A protein surface that mixes aromatic rings with charged side chains poses two chemical problems at once. A partner can gain by shielding the rings from water, but any charge it buries along the way needs a polar group to replace the water it loses. The target here, a DUF7768 domain-containing protein from Actinomycetes, presents such a surface to an 89-residue minibinder.

Target sequence: MVDDRKLIIYTAQSKHFFYCRDAVCEFVFHMGAVPLNPFRVFDYFLSDRVSRDVVRDGNRRIIEASDEVWVFGQELADGVILEIALATRLAKPLRYFSIGARAADIGPIPPGQLTVEDEVLMMSGLDEPQIRQHIVEQSTETIISAMGRARELSGI

Starting binder sequence: SERKKAKIKKSFENAVKQYLELAKERNPDNPEAIKVVEEAKPVHLKKHDEGLAKGMTFDESVKLQLKFEAIADAGDDAGKAFEQFEKDN

A model of the two together, with the target as the first chain:
Amino acid sequence: MVDDRKLIIYTAQSKHFFYCRDAVCEFVFHMGAVPLNPFRVFDYFLSDRVSRDVVRDGNRRIIEASDEVWVFGQELADGVILEIALATRLAKPLRYFSIGARAADIGPIPPGQLTVEDEVLMMSGLDEPQIRQHIVEQSTETIISAMGRARELSGI
Amino acid sequence: SERKKAKIKKSFENAVKQYLELAKERNPDNPEAIKVVEEAKPVHLKKHDEGLAKGMTFDESVKLQLKFEAIADAGDDAGKAFEQFEKDN
Repeated sequence: MVDDRKLIIYTAQSKHFFYCRDAVCEFVFHMGAVPLNPFRVFDYFLSDRVSRDVVRDGNRRIIEASDEVWVFGQELADGVILEIALATRLAKPLRYFSIGARAADIGPIPPGQLTVEDEVLMMSGLDEPQIRQHIVEQSTETIISAMGRARELSGI
Repeated sequence: SERKKAKIKKSFENAVKQYLELAKERNPDNPEAIKVVEEAKPVHLKKHDEGLAKGMTFDESVKLQLKFEAIADAGDDAGKAFEQFEKDN
């Protein structure tokens, strides 16, 4: 039975670790909270039965309904950085964890140890120290803007 | 690019490895189901390699991951699930 006072956690993770989605949810339950994982709510983008923009808008609404956003994976994909920026804009607390196929392999990561996928570096024109500084300072919207994707923070 | 193809291939290999390992843990008393999942793995790996040669996207790779996961999770129905996969693919 779920305690009514338990936090609801949006679990942000890269699609490259789709197969880890259950381990992520298990980890959140073990931490005493309730997971909302986009790859369990909508599966893999609802099998493209609707546009990706519609699914992403749904993820935005789920983040709005969540108490906190927990980020899984040391190497951040562009979509995860967008969700971090959205969480910051919505004043949702952020926590950072590794990712693995088993809940026992998941643990906290200091924000200063996070990296990003090569695509983020290439599209933003920022280097890794600049990226890490924005993550630590909670100014990831600047990363999104440098990638030319500021419009994605406005929603539908 | 060759870098993106390598990443897609590694992600798929990791996923099917983990799904098989989980199936073994969840079905310790069902060796017939595990045998089916073990037989399905090389078939899915080959289909994945063929897809990559034809320009498979990561999204298409994940859809194939899901098909293998369904077989790995099927328990007593693993044989039927794999048979259906072969008919459809």

The binder's first helix runs past target His16, Tyr19 and Arg102, while its third helix meets target Lys15, Phe18 and Tyr44. All structures and binding outcomes described here are computed, and none has been tested by experiment. Each variant is made from, and compared with, the best design so far, called the incumbent.

The first variant carries Tyr19Phe, at a first-helix position whose ring rests against the target's own Tyr19. Predicted binding is essentially unchanged, and the starting design remains the incumbent. Phenylalanine keeps the same contact, which suggests that the binder's hydroxyl contributes little.

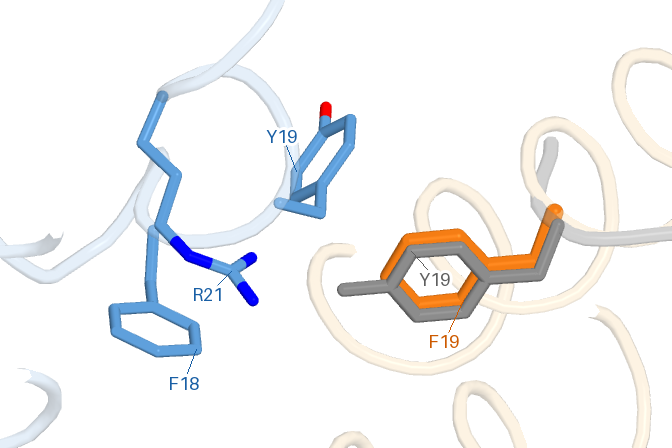
Binder Tyr19Phe beside target Phe18, Tyr19 and Arg21, with the old side chain in gray, the new one in orange and target residues in blue. These views use one predicted model apiece and draw its polar contacts as dashes; only those that persist from model to model count as bonds in the text.

Asn14Tyr and Glu25Gln alter the first helix together. Binder Asn14 lies against target Tyr19, and Glu25 forms a salt bridge with target Arg102. The variant is predicted to bind more weakly and is set aside. Tyr14 still meets the target ring, but Gln25 only grazes the arginine, and binder Lys7 loses contact with target His16. The missing ion pair or the added bulk could be responsible; this variant cannot separate them.

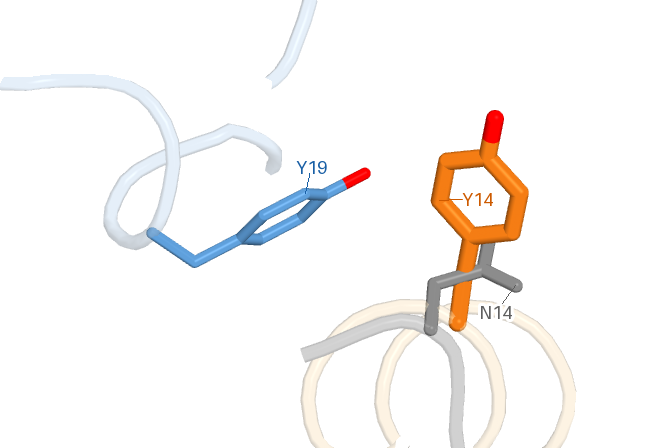
Binder Asn14Tyr beside target Tyr19.

Asn14Asp gives the same neighbor of target Tyr19 a negative charge. The prediction hardly moves, so the substitution is not retained. Aspartate has nearly the shape of asparagine and preserves the ring contact, apparently with no net cost from its charge.

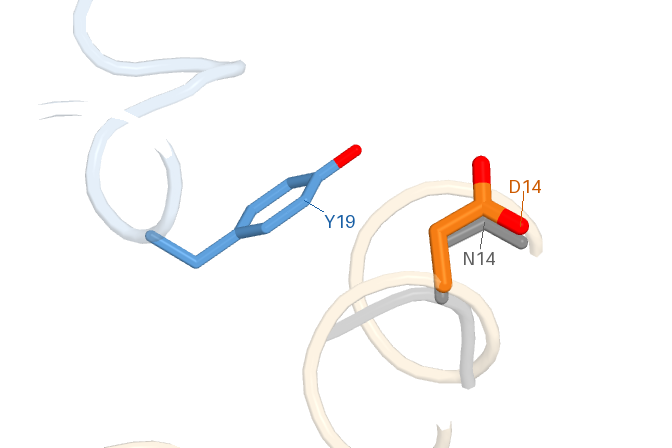
Binder Asn14Asp beside target Tyr19.

In the third helix, Leu66Met replaces a leucine that touches target Phe18. This variant is predicted to bind more tightly and becomes the incumbent. Met66 reaches both Phe18 and Tyr44 of the target, probably because its longer, unbranched chain can adapt to the two rings. Elsewhere, binder Phe58 gives up its contact with target Tyr44, and binder Asp59 no longer sits close to the like charge of target Asp48, which may also help.

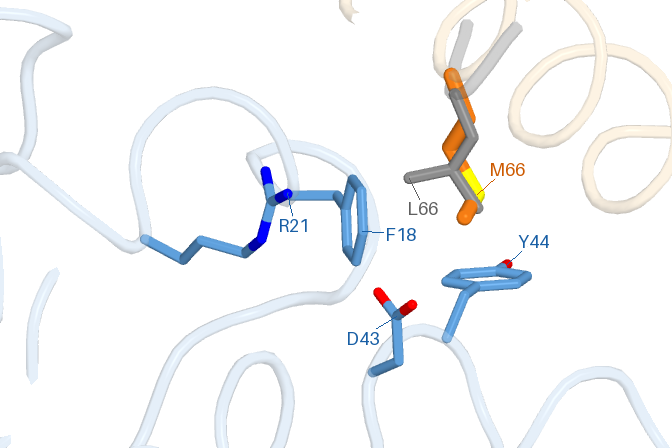
Binder Leu66Met with target Phe18, Arg21, Asp43 and Tyr44.

Phe58Leu removes a third-helix ring that leans on target Lys15 and His16. Tighter binding is predicted, and Leu58 joins Met66 in the incumbent. Leucine keeps both partners, and the model also shows binder Asn14 settling against target Tyr19. The smaller hydrophobic group may fit this target loop more comfortably, though its unchanged partners leave the reason uncertain.

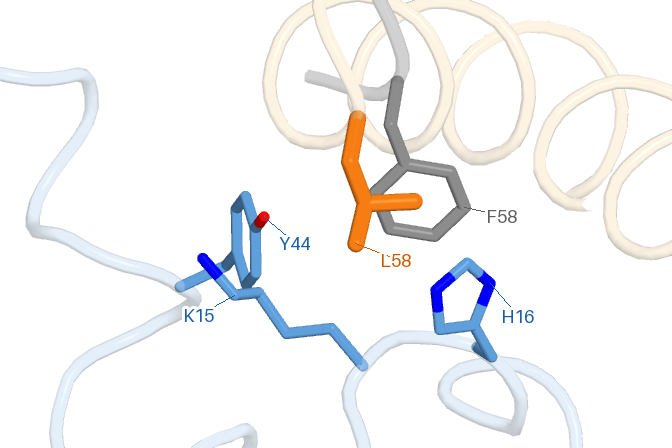
Binder Phe58Leu with target Lys15, His16 and Tyr44.

Lys4Arg exchanges one cation for another at a first-helix position with no persistent target contact. Modelled affinity stays level, and Lys4 is kept. Arginine finds no lasting partner either, so the interface presumably feels little of the exchange.

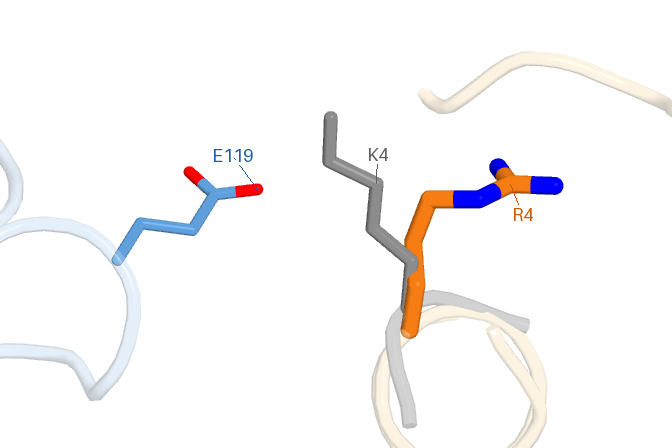
Binder Lys4Arg with target Glu119.

Asp59Trp alters a third-helix residue that, in the incumbent, forms salt bridges with target Lys15 and Arg52, hydrogen-bonds to target Tyr44 and touches target Phe45. The variant is predicted to bind more weakly, and Asp59 stays. Tryptophan lies against target Tyr44 and Ser47 and hydrogen-bonds to target Asp48, but both salt bridges disappear. So do the ion pair between binder Lys63 and target Asp48 and the contact of binder Met66 with target Tyr44. The bulky indole seems to disrupt a polar network and its surroundings.

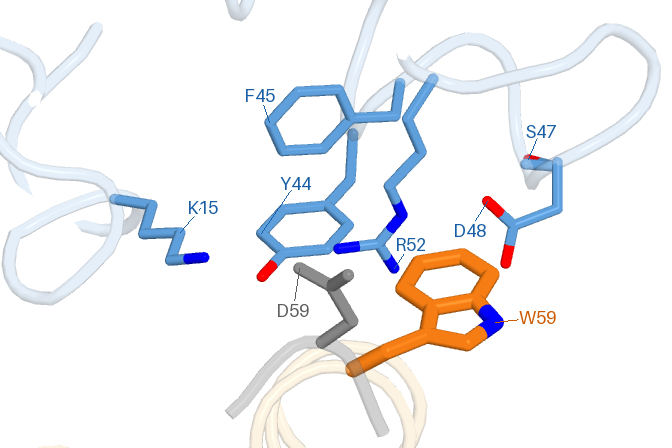
Binder Asp59Trp among target Lys15, Tyr44, Phe45, Ser47, Asp48 and Arg52.

Near the start of the first helix, Arg3Lys changes the salt-bridge partner of target Asp118. The variant is expected to bind about as well as the incumbent, which stands. Lysine forms the same bridge, suggesting that either positive group serves here.

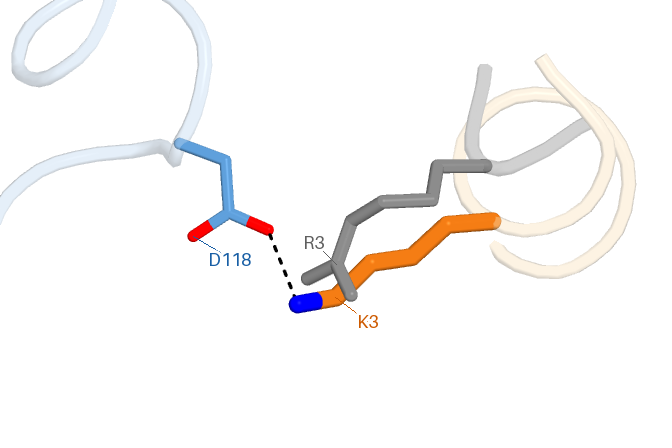
Binder Arg3Lys beside target Asp118.

Asp59Asn neutralizes the carboxylate that pairs with target Lys15 and Arg52 and hydrogen-bonds to target Tyr44. Predicted binding is comparable, and the aspartate is retained. Asparagine forgoes the salt bridges but hydrogen-bonds to target Lys15, Tyr44 and Asp48 while resting against the tyrosine. Taken with the tryptophan result, this implies that compact size and polarity matter more here than formal charge.

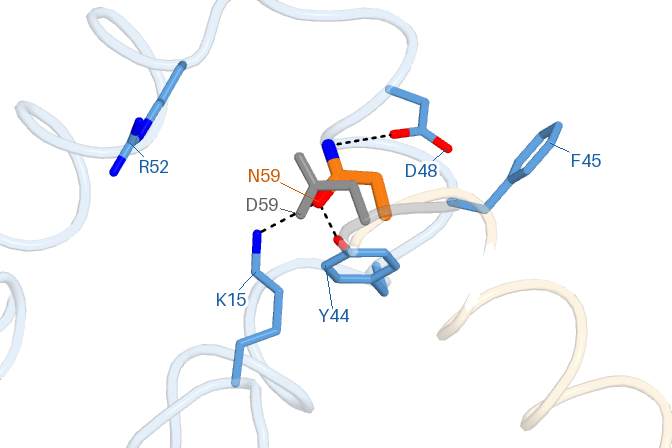
Binder Asp59Asn among target Lys15, Tyr44, Phe45, Asp48 and Arg52.

Lys7Ala shortens a first-helix side chain that lies along target His16 and pairs with target Glu75 and Glu117. There is no appreciable change in computed affinity, and the incumbent holds. Alanine makes neither salt bridge and scarcely reaches the histidine. These ion pairs may repay little more than the cost of desolvating and immobilizing the lysine.

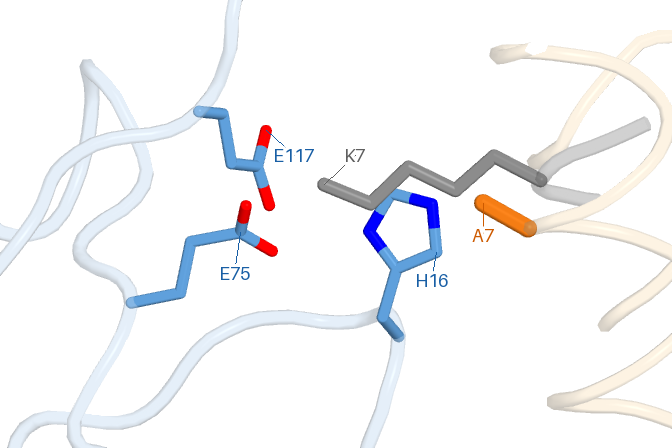
Binder Lys7Ala with target His16, Glu75 and Glu117.

One position along, Ile8Met replaces a residue in only glancing contact with target His16. The two designs are predicted to bind alike, so Ile8 remains. Methionine is just as peripheral, and its extra reach appears to find nothing useful.

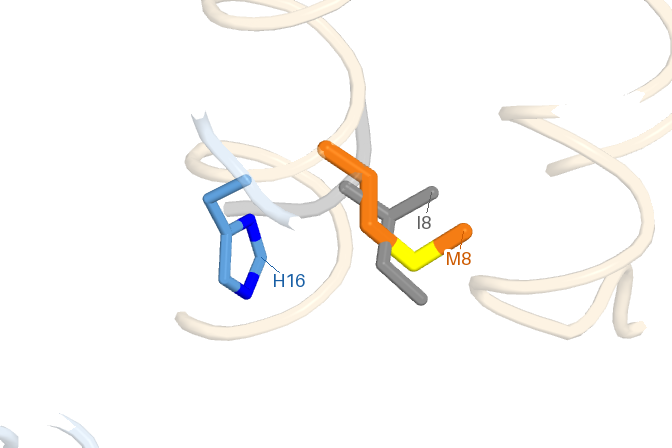
Binder Ile8Met near target His16.

Asn14Asp and Gln18Leu come together in the first helix. Both original residues touch target Tyr19, and Gln18 also meets target Ala101. The variant is predicted to bind more tightly, and both substitutions pass into the incumbent. Asp14 stays against the ring, while Leu18 keeps the glutamine's partners and adds target Arg102. Because Asn14Asp alone made no difference in an earlier background, leucine is the likelier source of the gain. Its hydrocarbon plausibly suits a patch formed by a ring, a methyl group and an arginine's aliphatic stem.

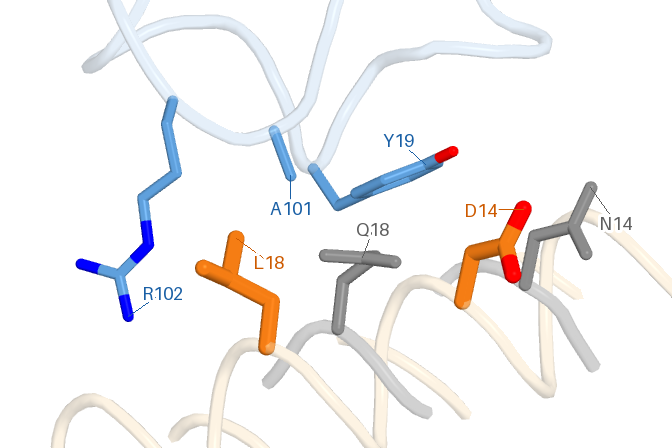
Binder Gln18Leu and Asn14Asp with target Tyr19, Ala101 and Arg102.

Leu18Asp puts a carboxylate in place of the leucine lying against target Tyr19, Ala101 and Arg102. This variant is predicted to bind far more weakly and is discarded. Asp18 hydrogen-bonds to the tyrosine and still touches it and the alanine, but no longer the arginine. Binder Asp14 and Tyr19 both lose contact with target Tyr19, and binder Glu21 loses its salt bridge to target Arg102. New contacts from binder Lys7, Ser11 and Leu22 to target Glu117, His16 and Arg102, respectively, do not compensate. The likely cause is the cost of placing a charge against a largely nonpolar patch.

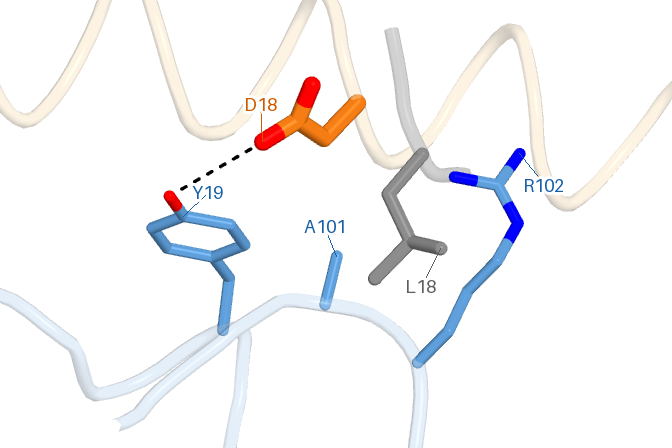
Binder Leu18Asp with target Tyr19, Ala101 and Arg102.

Val62Ile enlarges a third-helix residue in contact with target Phe18 and Tyr44. Predicted affinity is much the same, leaving valine in place. Isoleucine keeps both rings and also reaches target Lys15, so there seems to be room for the added carbon but little reward.

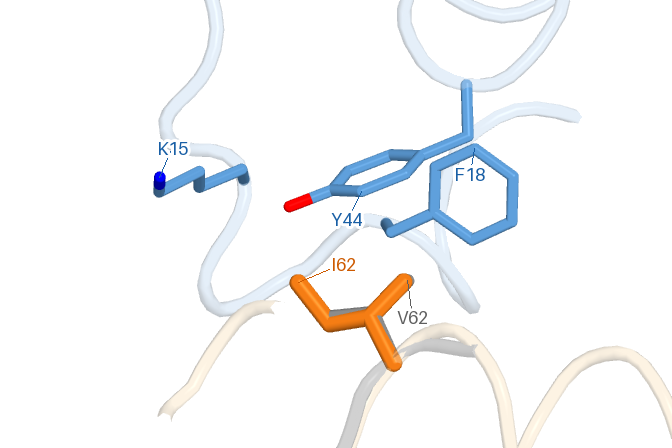
Binder Val62Ile with target Lys15, Phe18 and Tyr44.

Glu86Lys reverses a charge in the fourth helix, at a residue with no stable partner on the target. The effect on modelled binding is negligible, and the substitution is not adopted. Lysine likewise stays clear of the target, probably too distant for its charge to matter.

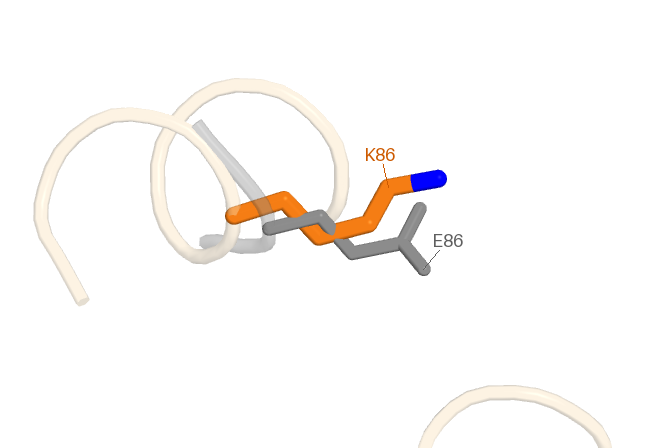
Binder Glu86Lys, with no target residue near enough to be drawn.

Glu69Asn replaces the third-helix glutamate that forms a salt bridge with target Arg21. The variant is predicted to match the incumbent, which keeps Glu69. The shorter, neutral asparagine only brushes the arginine, suggesting that this bridge offers little advantage over hydration of the separate charges.

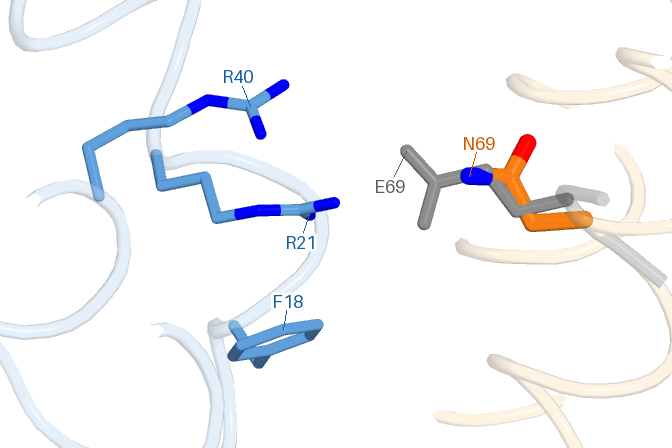
Binder Glu69Asn with target Phe18, Arg21 and Arg40.

Lys7Tyr and Leu58Ile change both contact helices. Binder Lys7 engages target His16, Glu75 and Glu117, while Leu58 rests on target Lys15 and His16. Together they leave predicted binding about where it was, and neither is carried forward. Tyr7 trades the salt bridges for a hydrogen bond to Glu117 and lies against that residue and His16. Ile58 keeps the leucine's partners, and binder Arg3 gains packing against target Asp118. Both substitutions may be tolerated, although opposing effects could also cancel.

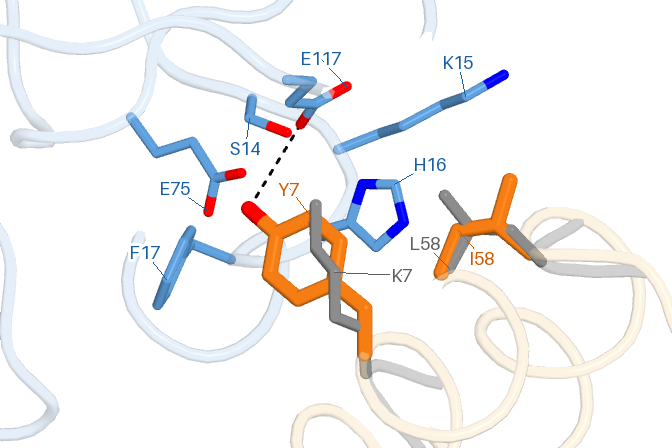
Binder Lys7Tyr and Leu58Ile with target Ser14, Lys15, His16, Phe17, Glu75 and Glu117.

Glu21Asp shortens a first-helix salt-bridge partner of target Arg102, and is accompanied by Val62Ile at the contact with target Phe18 and Tyr44. Computed binding is about equal, so the incumbent is unchanged. Asp21 hardly reaches the arginine, while Ile62 again adds target Lys15 to the two rings. Since Val62Ile alone was neutral, the Glu21 bridge appears dispensable, perhaps because binder Glu25 also pairs with that arginine.

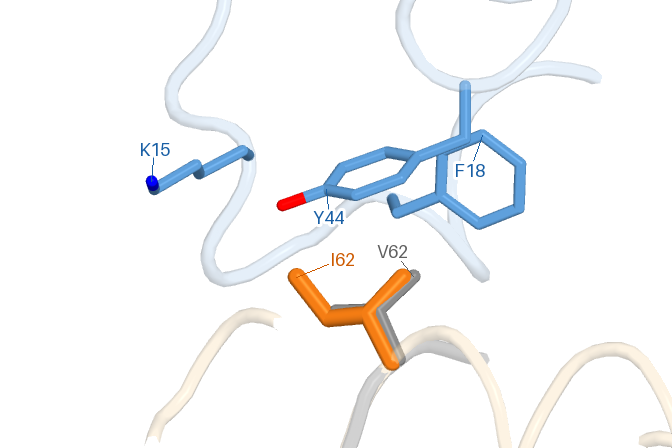
Binder Val62Ile beside target Lys15, Phe18 and Tyr44.

The best design overall carries Asn14Asp, Gln18Leu, Phe58Leu and Leu66Met. It is predicted to bind far more tightly than the starting design, and its interface is modelled with confidence.

Final binder sequence: SERKKAKIKKSFEDAVKLYLELAKERNPDNPEAIKVVEEAKPVHLKKHDEGLAKGMTLDESVKLQMKFEAIADAGDDAGKAFEQFEKDN

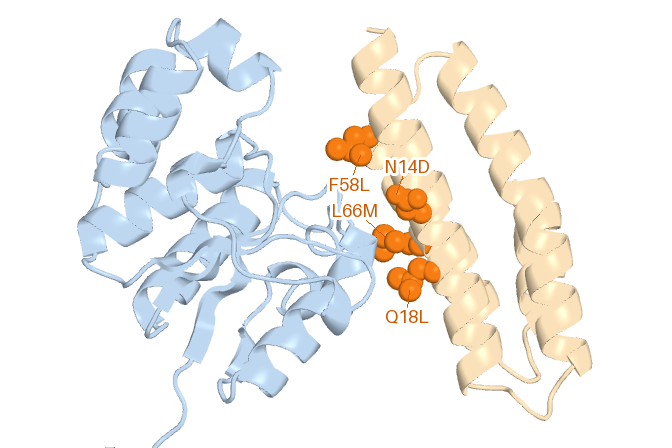
The whole final complex, with the target in pale blue, the binder in pale orange and side chains that differ from the start as orange spheres.

For this target, the predictions favor well-fitted nonpolar side chains on both contact helices. On the first, binder position 18 is best served by leucine against target Tyr19, Ala101 and Arg102, flanked by asparagine or aspartate at 14 and tyrosine or phenylalanine at 19. On the third, they favor a flexible methionine at 66 spanning target Phe18 and Tyr44, valine or isoleucine at 62 against the same rings, and leucine over phenylalanine at 58 beside target Lys15 and His16. Binder position 59 calls for a compact polar residue, aspartate or asparagine, that can engage target Lys15 and Tyr44.

The salt bridges from binder positions 7, 21 and 69 each appear expendable, although their joint removal is untested, and the substitutions at 3, 4, 8 and 86 bring no predicted gain. The models disfavor a bulky ring at 59, the combination of tyrosine at 14 with glutamine at 25, and above all an aspartate at 18, where the target appears to prefer hydrocarbon.